# Antibody Fv substitutions against Enhancer of rudimentary

Target, Enhancer of rudimentary from Mucoromycotina: MSFHTILLVQPTNGANRTYSDFETIAATLDHVASLFEQKLQRENPRSGQIQYRAEDLFRFIDSYKEFVALVFDQTTQAYLPRDKEWIKDRLLAHFSQQNSAPSKHHNQSQQRQQQNNRSQSGRRW

Starting Fv, numbered sequentially along each chain: VH: EVQLVQSGAEVKKPGSSVKVSCKASGYTFTRHMMHWVRQAPGQGLEWIGEIDPGNGDTKYNQKFKDRATLTVDKSTSTAYMELSSLRSEDTAVYYCARSHAPPFNNTFDVWGQGTLVTVSS VL: DIQMTQSPSSVSASVGDRVTITCKASQSIHMLLAWYQQKPGKSPKLLIYKANTLQSGVPSRFSDSGSGTDFTLTISSLQPEDFATYFCQQYFLLPYTFGGGTKVEIK

The two are predicted to dock like this:
Amino acid sequence: MSFHTILLVQPTNGANRTYSDFETIAATLDHVASLFEQKLQRENPRSGQIQYRAEDLFRFIDSYKEFVALVFDQTTQAYLPRDKEWIKDRLLAHFSQQNSAPSKHHNQSQQRQQQNNRSQSGRRW
Amino acid sequence: EVQLVQSGAEVKKPGSSVKVSCKASGYTFTRHMMHWVRQAPGQGLEWIGEIDPGNGDTKYNQKFKDRATLTVDKSTSTAYMELSSLRSEDTAVYYCARSHAPPFNNTFDVWGQGTLVTVSS
Amino acid sequence: DIQMTQSPSSVSASVGDRVTITCKASQSIHMLLAWYQQKPGKSPKLLIYKANTLQSGVPSRFSDSGSGTDFTLTISSLQPEDFATYFCQQYFLLPYTFGGGTKVEIK
Repeated sequence: MSFHTILLVQPTNGANRTYSDFETIAATLDHVASLFEQKLQRENPRSGQIQYRAEDLFRFIDSYKEFVALVFDQTTQAYLPRDKEWIKDRLLAHFSQQNSAPSKHHNQSQQRQQQNNRSQSGRRW
Repeated sequence: EVQLVQSGAEVKKPGSSVKVSCKASGYTFTRHMMHWVRQAPGQGLEWIGEIDPGNGDTKYNQKFKDRATLTVDKSTSTAYMELSSLRSEDTAVYYCARSHAPPFNNTFDVWGQGTLVTVSS
Repeated sequence: DIQMTQSPSSVSASVGDRVTITCKASQSIHMLLAWYQQKPGKSPKLLIYKANTLQSGVPSRFSDSGSGTDFTLTISSLQPEDFATYFCQQYFLLPYTFGGGTKVEIK
């Protein structure tokens, strides 16, 4: 049973809206964190390890003009829009379940889902 | 096995400074934040500030910004807190504490034993 | 700064009692709240952080609930080793702030 999700974002800096789609809510949330981590890496190219807090990621999300997840609902057969606050709460729940997330080699993050037989997982080096 | 061992109790006069050490062992020192928290006798807990041992970056509670200085020595895995211009109301037990992993689990999962700092004439 | 209001300030209870401690934040901290136990003369000990993660070695009789501004720590059946002072702490915004504490005493 899939919660296919379309992530719609629009930065305040005048860039156009962009869309990405994912087979699961979890994959969408991993992508949101990755967007912020990539921004931090670009802004701190000399740093080997960049640490941040939930407030930093949430400020990043709030800086967007638009940041919406359209999540497929099996009952209505439609995509239900989820706002920034919903996404923030799901980010907290998703990453708090990862007891080993902080023990990854460098930054780590998202590699948890190998059981789907078709998904490929990203690994941090 | 993860431990934070702090320097011993200190008695100081008003206007002087104190520097408390916190030696870490049993984990990779640079992969966790280090925090300092104090507790006056019979009182609650007050966060002083934090330091990232990897790069030395600090954040301070505004209340302490002009008097507290946090540093680390990566070669000895030791964190330091210096508090200057001491007053009698600075009498407290000072704790170092490691945060649980960022970004969403920044809780204080390991604490030092505490260092009593007494400020009196 | 986020103010953390903890109540009650003390509670007298017997072994086996169910004890409930509340913590209210002055603004939303989402689920970013931790609970600590402190025994006299000792440093605080992390019990629970949000998303139902018990710290290693913490008995399952400890649980928490809440989101946003209102949070509750529950001890389902109080044991002799649970008589201590309990603190909540928000870890959403700097400066991190703590509740005033709740002393759980022998009745």

All structures and binding effects here were predicted by a model, and experiments might show otherwise.

1. The first candidate changed T to Q at VH position 107, in CDR-H3, where threonine had no steady contact with the target. Predicted affinity increased over the starting design, and this candidate became the reference. Glutamine made no steady contact either, but the pose shifted. Among other changes, VH F104 reached target F58, VH D52 hydrogen-bonded to target Q51, and VH K59 no longer sat near the like-charged target R53, while VL H30 lost target D89 and L92. The benefit was probably indirect.

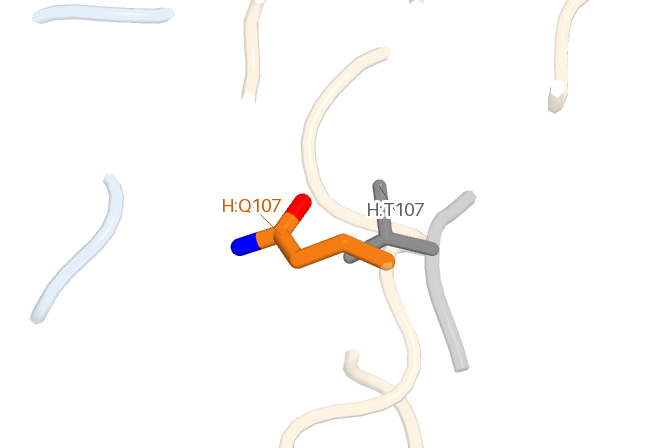
T to Q at VH position 107, with the old side chain gray and the new one orange; target residues, otherwise blue, were too distant to draw. In every panel, a dashed line is a polar contact in that particular model; the text counts only contacts that most of the models share.

2. In CDR-L1, L to F at VL position 32 replaced a leucine that lay against target L92. The candidate outperformed the reference in silico, and the substitution was carried forward. Phenylalanine touched target A54 and F58 as well as L92, suggesting that its larger ring covered this hydrophobic patch more fully.

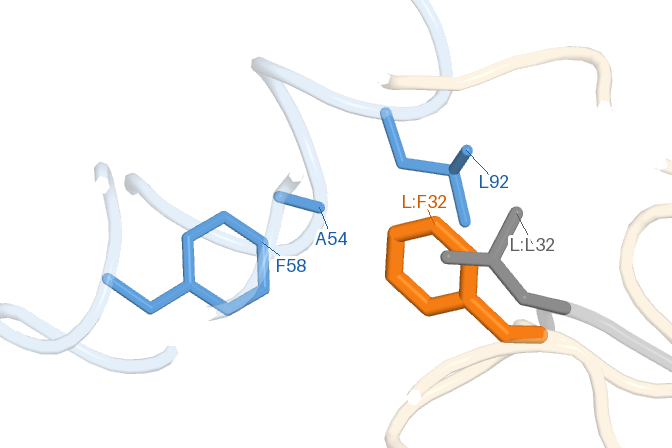
L to F at VL position 32, with target A54, F58 and L92.

3. The substitution K to S at VL position 50, in CDR-H3's neighboring chain on loop CDR-L2, removed a lysine resting against target L92 and S96. This candidate was expected to be a much stronger binder and became the reference. Serine kept the contact with target L92 and hydrogen-bonded to S96. A small hydroxyl group may have suited this helix surface better than a long, charged side chain.

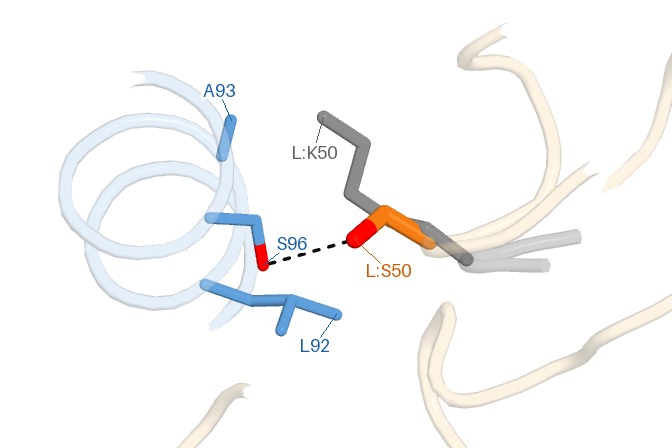
K to S at VL position 50, with target L92, A93 and S96.

4. Next came L to H at VL position 93, in CDR-L3, where leucine touched target E55. Predicted affinity was essentially unchanged, so the reference stayed. Histidine added a hydrogen bond to target E55, but losses elsewhere, including the bond from VH H100 to target N99, may have offset it.

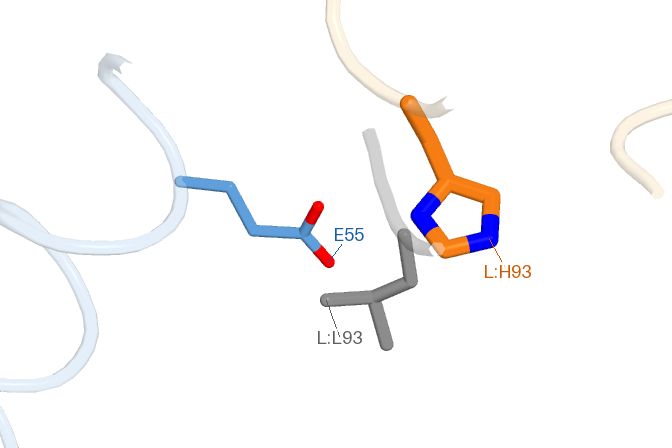
L to H at VL position 93, with target E55.

5. With F to L at VL position 32, the original leucine replaced the ring that touched target A54, F58 and L92. The candidate was far inferior by the score and was set aside. Leucine reached only target L92, supporting the idea that the ring mattered because it spanned the patch.

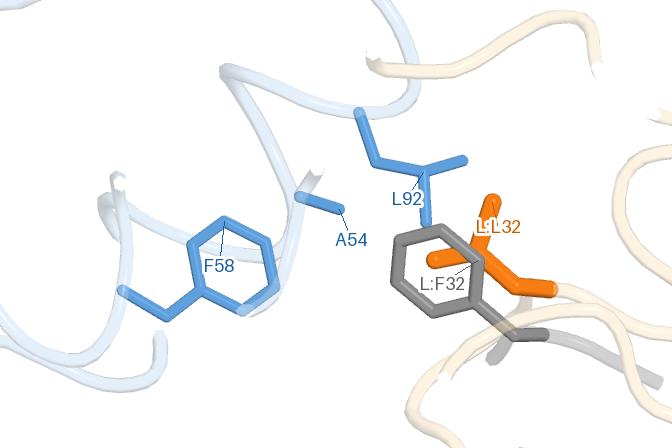
F to L at VL position 32, with target A54, F58 and L92.

6. In CDR-H2, E to W at VH position 50 replaced a glutamate that formed a salt bridge with target R53. The substitution was expected to hurt and was not kept. Tryptophan lay against the arginine, but the salt bridge was gone, as was the hydrogen bond from VL Y96 to target R53. Packing apparently could not make up for a complementary charge.

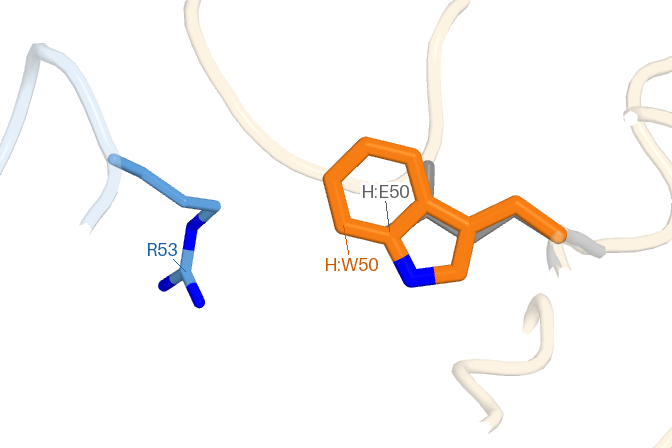
E to W at VH position 50, with target R53 and the old binder laid onto the new pose.

7. The CDR-H3 substitution F to L at VH position 104 altered a residue nestled among target A54, L57, L91, L92 and F95. Predicted affinity decreased sharply, and the reference stood. The candidate could not be placed reliably on the target, so its contacts were unknown. Leucine may have been too small to fill this hydrophobic site.

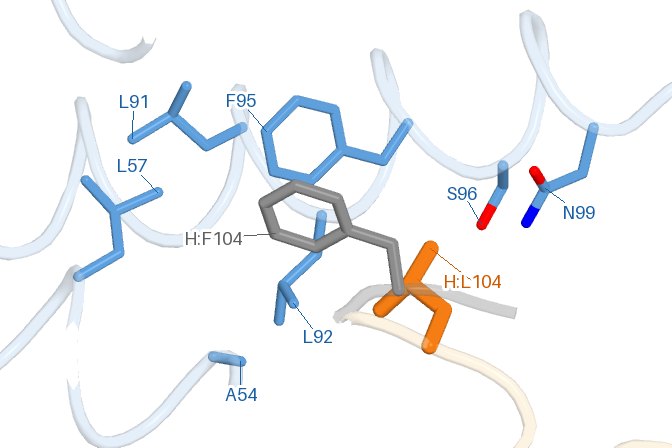
F to L at VH position 104, with target A54, L57, L91, L92 and F95 among the residues drawn.

8. This candidate carried L to I at VL position 93, where leucine contacted target E55. It performed about as well as the reference in silico and was not adopted. Isoleucine made the same contact. Together with the histidine result, this suggested a tolerant position.

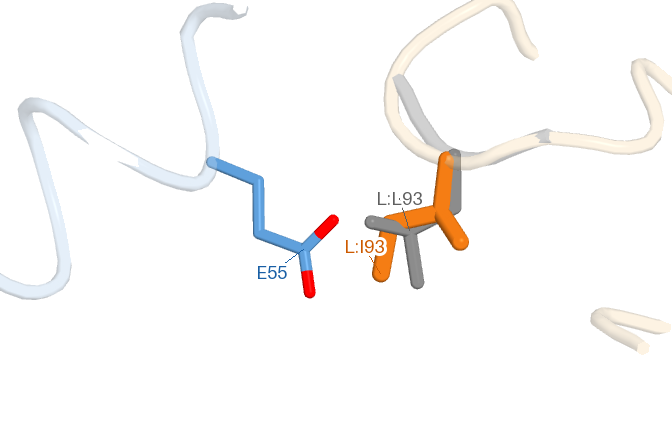
L to I at VL position 93, with target E55.

9. In CDR-L1, M to I at VL position 31 replaced a methionine lying against target D89. The candidate was expected to be a much weaker binder and was dropped. Isoleucine kept target D89 and added L92, while VL F92 lost target A54. These contacts did not readily explain so large a decline.

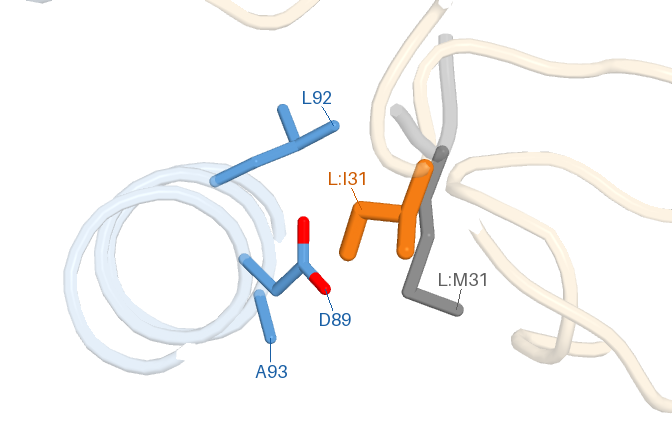
M to I at VL position 31, with target D89, L92 and A93.

10. The same methionine beside target D89 was changed again, M to Y at VL position 31. This candidate underperformed the reference by a wide margin in silico, so methionine stayed. Tyrosine still touched target D89, but hydrogen bonds from VL H30 to target E85 and from VH H100 to target N99 disappeared. Perhaps a flexible, unbranched chain fitted where neither isoleucine nor a ring did.

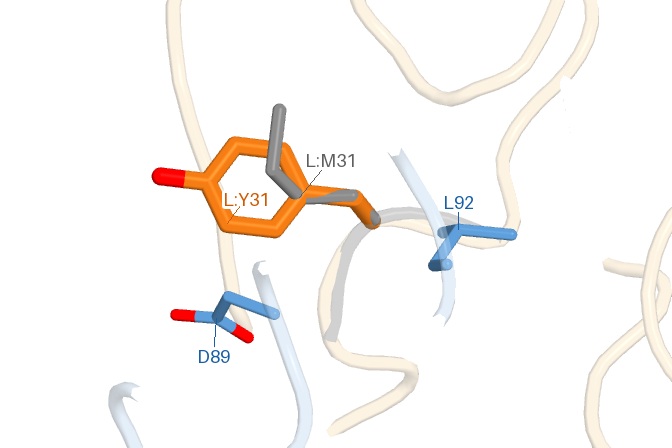
M to Y at VL position 31, with target D89 and L92.

11. The substitution D to L at VH position 52, in CDR-H2, replaced an aspartate that only grazed target Q51. The candidate was level by the score, leaving the reference in place. Leucine was just as peripheral, which probably explained why removing the charge mattered little.

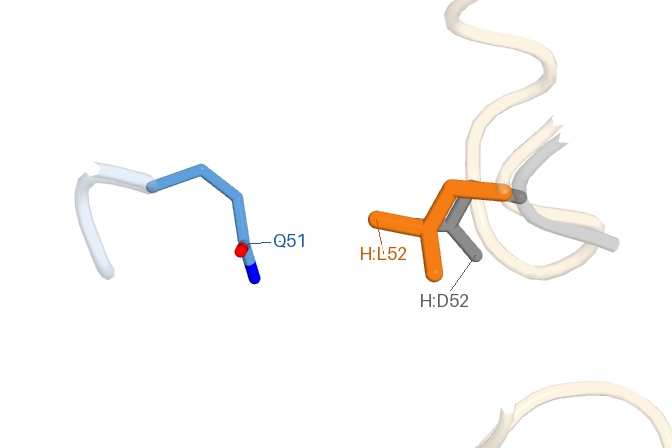
D to L at VH position 52, with target Q51.

12. In CDR-H3, P to I at VH position 103 replaced a proline set against target Y52, R53 and A54. Predicted affinity decreased steeply, and proline was retained. Isoleucine touched the same residues, but VH P102 lost target R53, VL F92 lost target A54, and VH H100 lost its hydrogen bond to target N99. Proline's constrained backbone may have held the loop in a favorable shape.

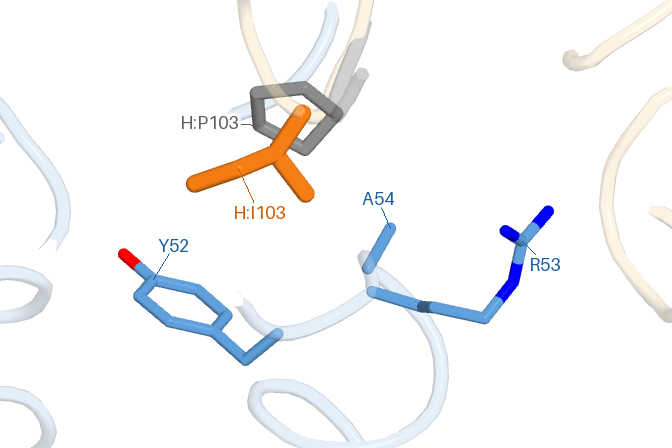
P to I at VH position 103, with target Y52, R53 and A54.

13. With F to M at VH position 104, a flexible chain replaced the ring contacting target A54, L57, L91, L92 and F95. The substitution was expected to hurt greatly and was discarded. Methionine missed target L57, the pose shifted, and VH N105 lost its hydrogen bond to the backbone of target F95. As with leucine, hydrophobicity seemed insufficient without the ring's size and shape.

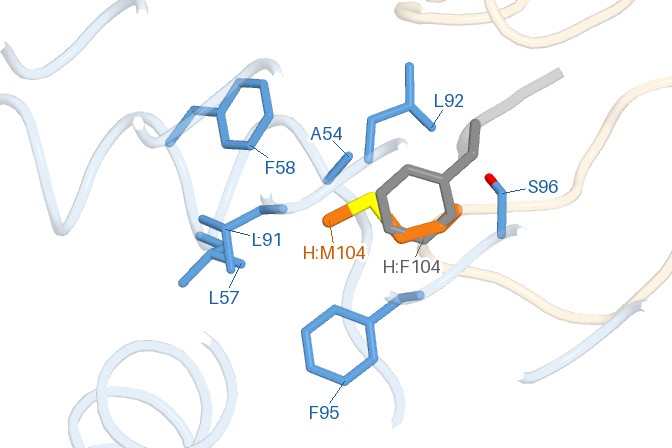
F to M at VH position 104, with target A54, L57, F58, L91, L92, F95 and S96.

14. The substitution E to R at VH position 50 reversed the charge of the residue salt-bridged to target R53. The candidate was far inferior by the score, and glutamate stayed. No dependable pose emerged. Repulsion between the arginines was a plausible cause, consistent with the milder penalty for neutral tryptophan.

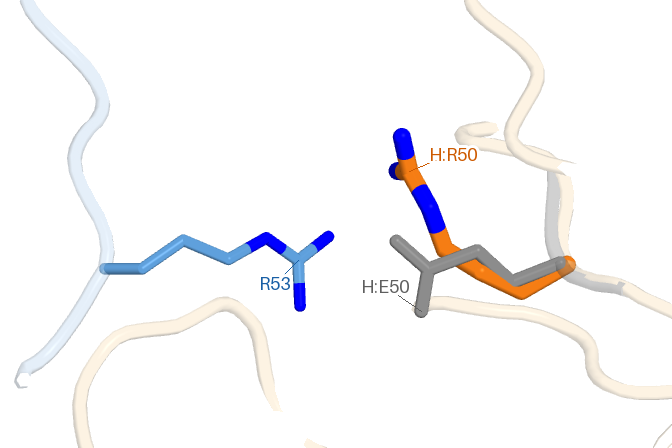
E to R at VH position 50, with target R53 and the variant laid onto the earlier design's pose.

15. In CDR-H3, P to F at VH position 102 replaced a proline that leaned on target R53. The candidate was expected to be a weaker binder and was not kept. In a shifted pose, phenylalanine met target N99 and Q120 instead, while VH H100 lost target N99 and VH P103 lost target A54. The bulky ring, or the loss of proline's rigidity, may have unsettled the loop.

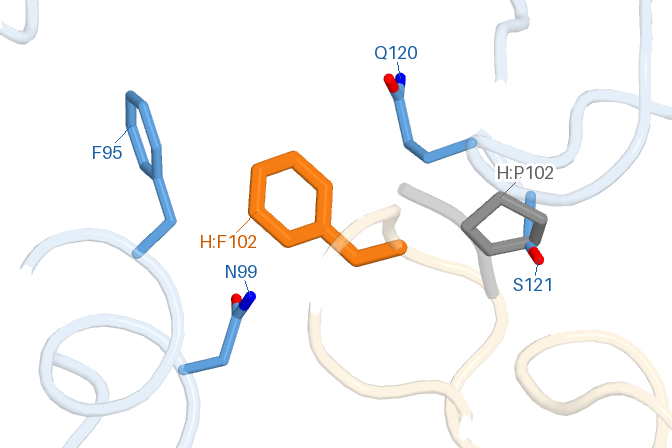
P to F at VH position 102, with target F95, N99, Q120 and S121 and the old binder laid onto the new pose.

The best design was candidate 3, which combined T to Q at VH position 107, L to F at VL position 32 and K to S at VL position 50. It far outperformed the starting Fv in silico.

Its sequences: VH: EVQLVQSGAEVKKPGSSVKVSCKASGYTFTRHMMHWVRQAPGQGLEWIGEIDPGNGDTKYNQKFKDRATLTVDKSTSTAYMELSSLRSEDTAVYYCARSHAPPFNNQFDVWGQGTLVTVSS VL: DIQMTQSPSSVSASVGDRVTITCKASQSIHMFLAWYQQKPGKSPKLLIYSANTLQSGVPSRFSDSGSGTDFTLTISSLQPEDFATYFCQQYFLLPYTFGGGTKVEIK

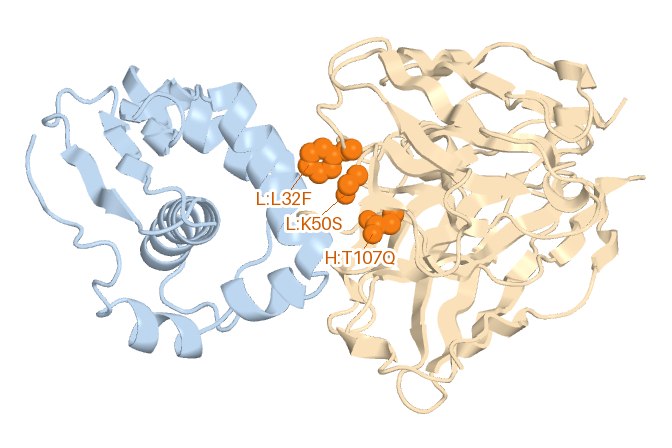
The final complex, with the target pale blue, the binder pale orange and side chains differing from the start as orange spheres.

Overall, the predictions favored phenylalanine at VH 104 and VL 32 to cover the target's hydrophobic helical surface around A54 and L92, and glutamate at VH 50 to pair with target R53. They also favored prolines at VH 102 and 103, a small hydrogen-bonding serine at VL 50 near target S96, flexible methionine at VL 31, and glutamine at VH 107 despite its lack of steady contact. VL 93 and VH 52 tolerated the substitutions tried. The predictions argued against trading either ring for an aliphatic chain, removing or reversing the charge facing target R53, replacing the prolines with bulkier residues, and putting a branched or aromatic side chain at VL 31.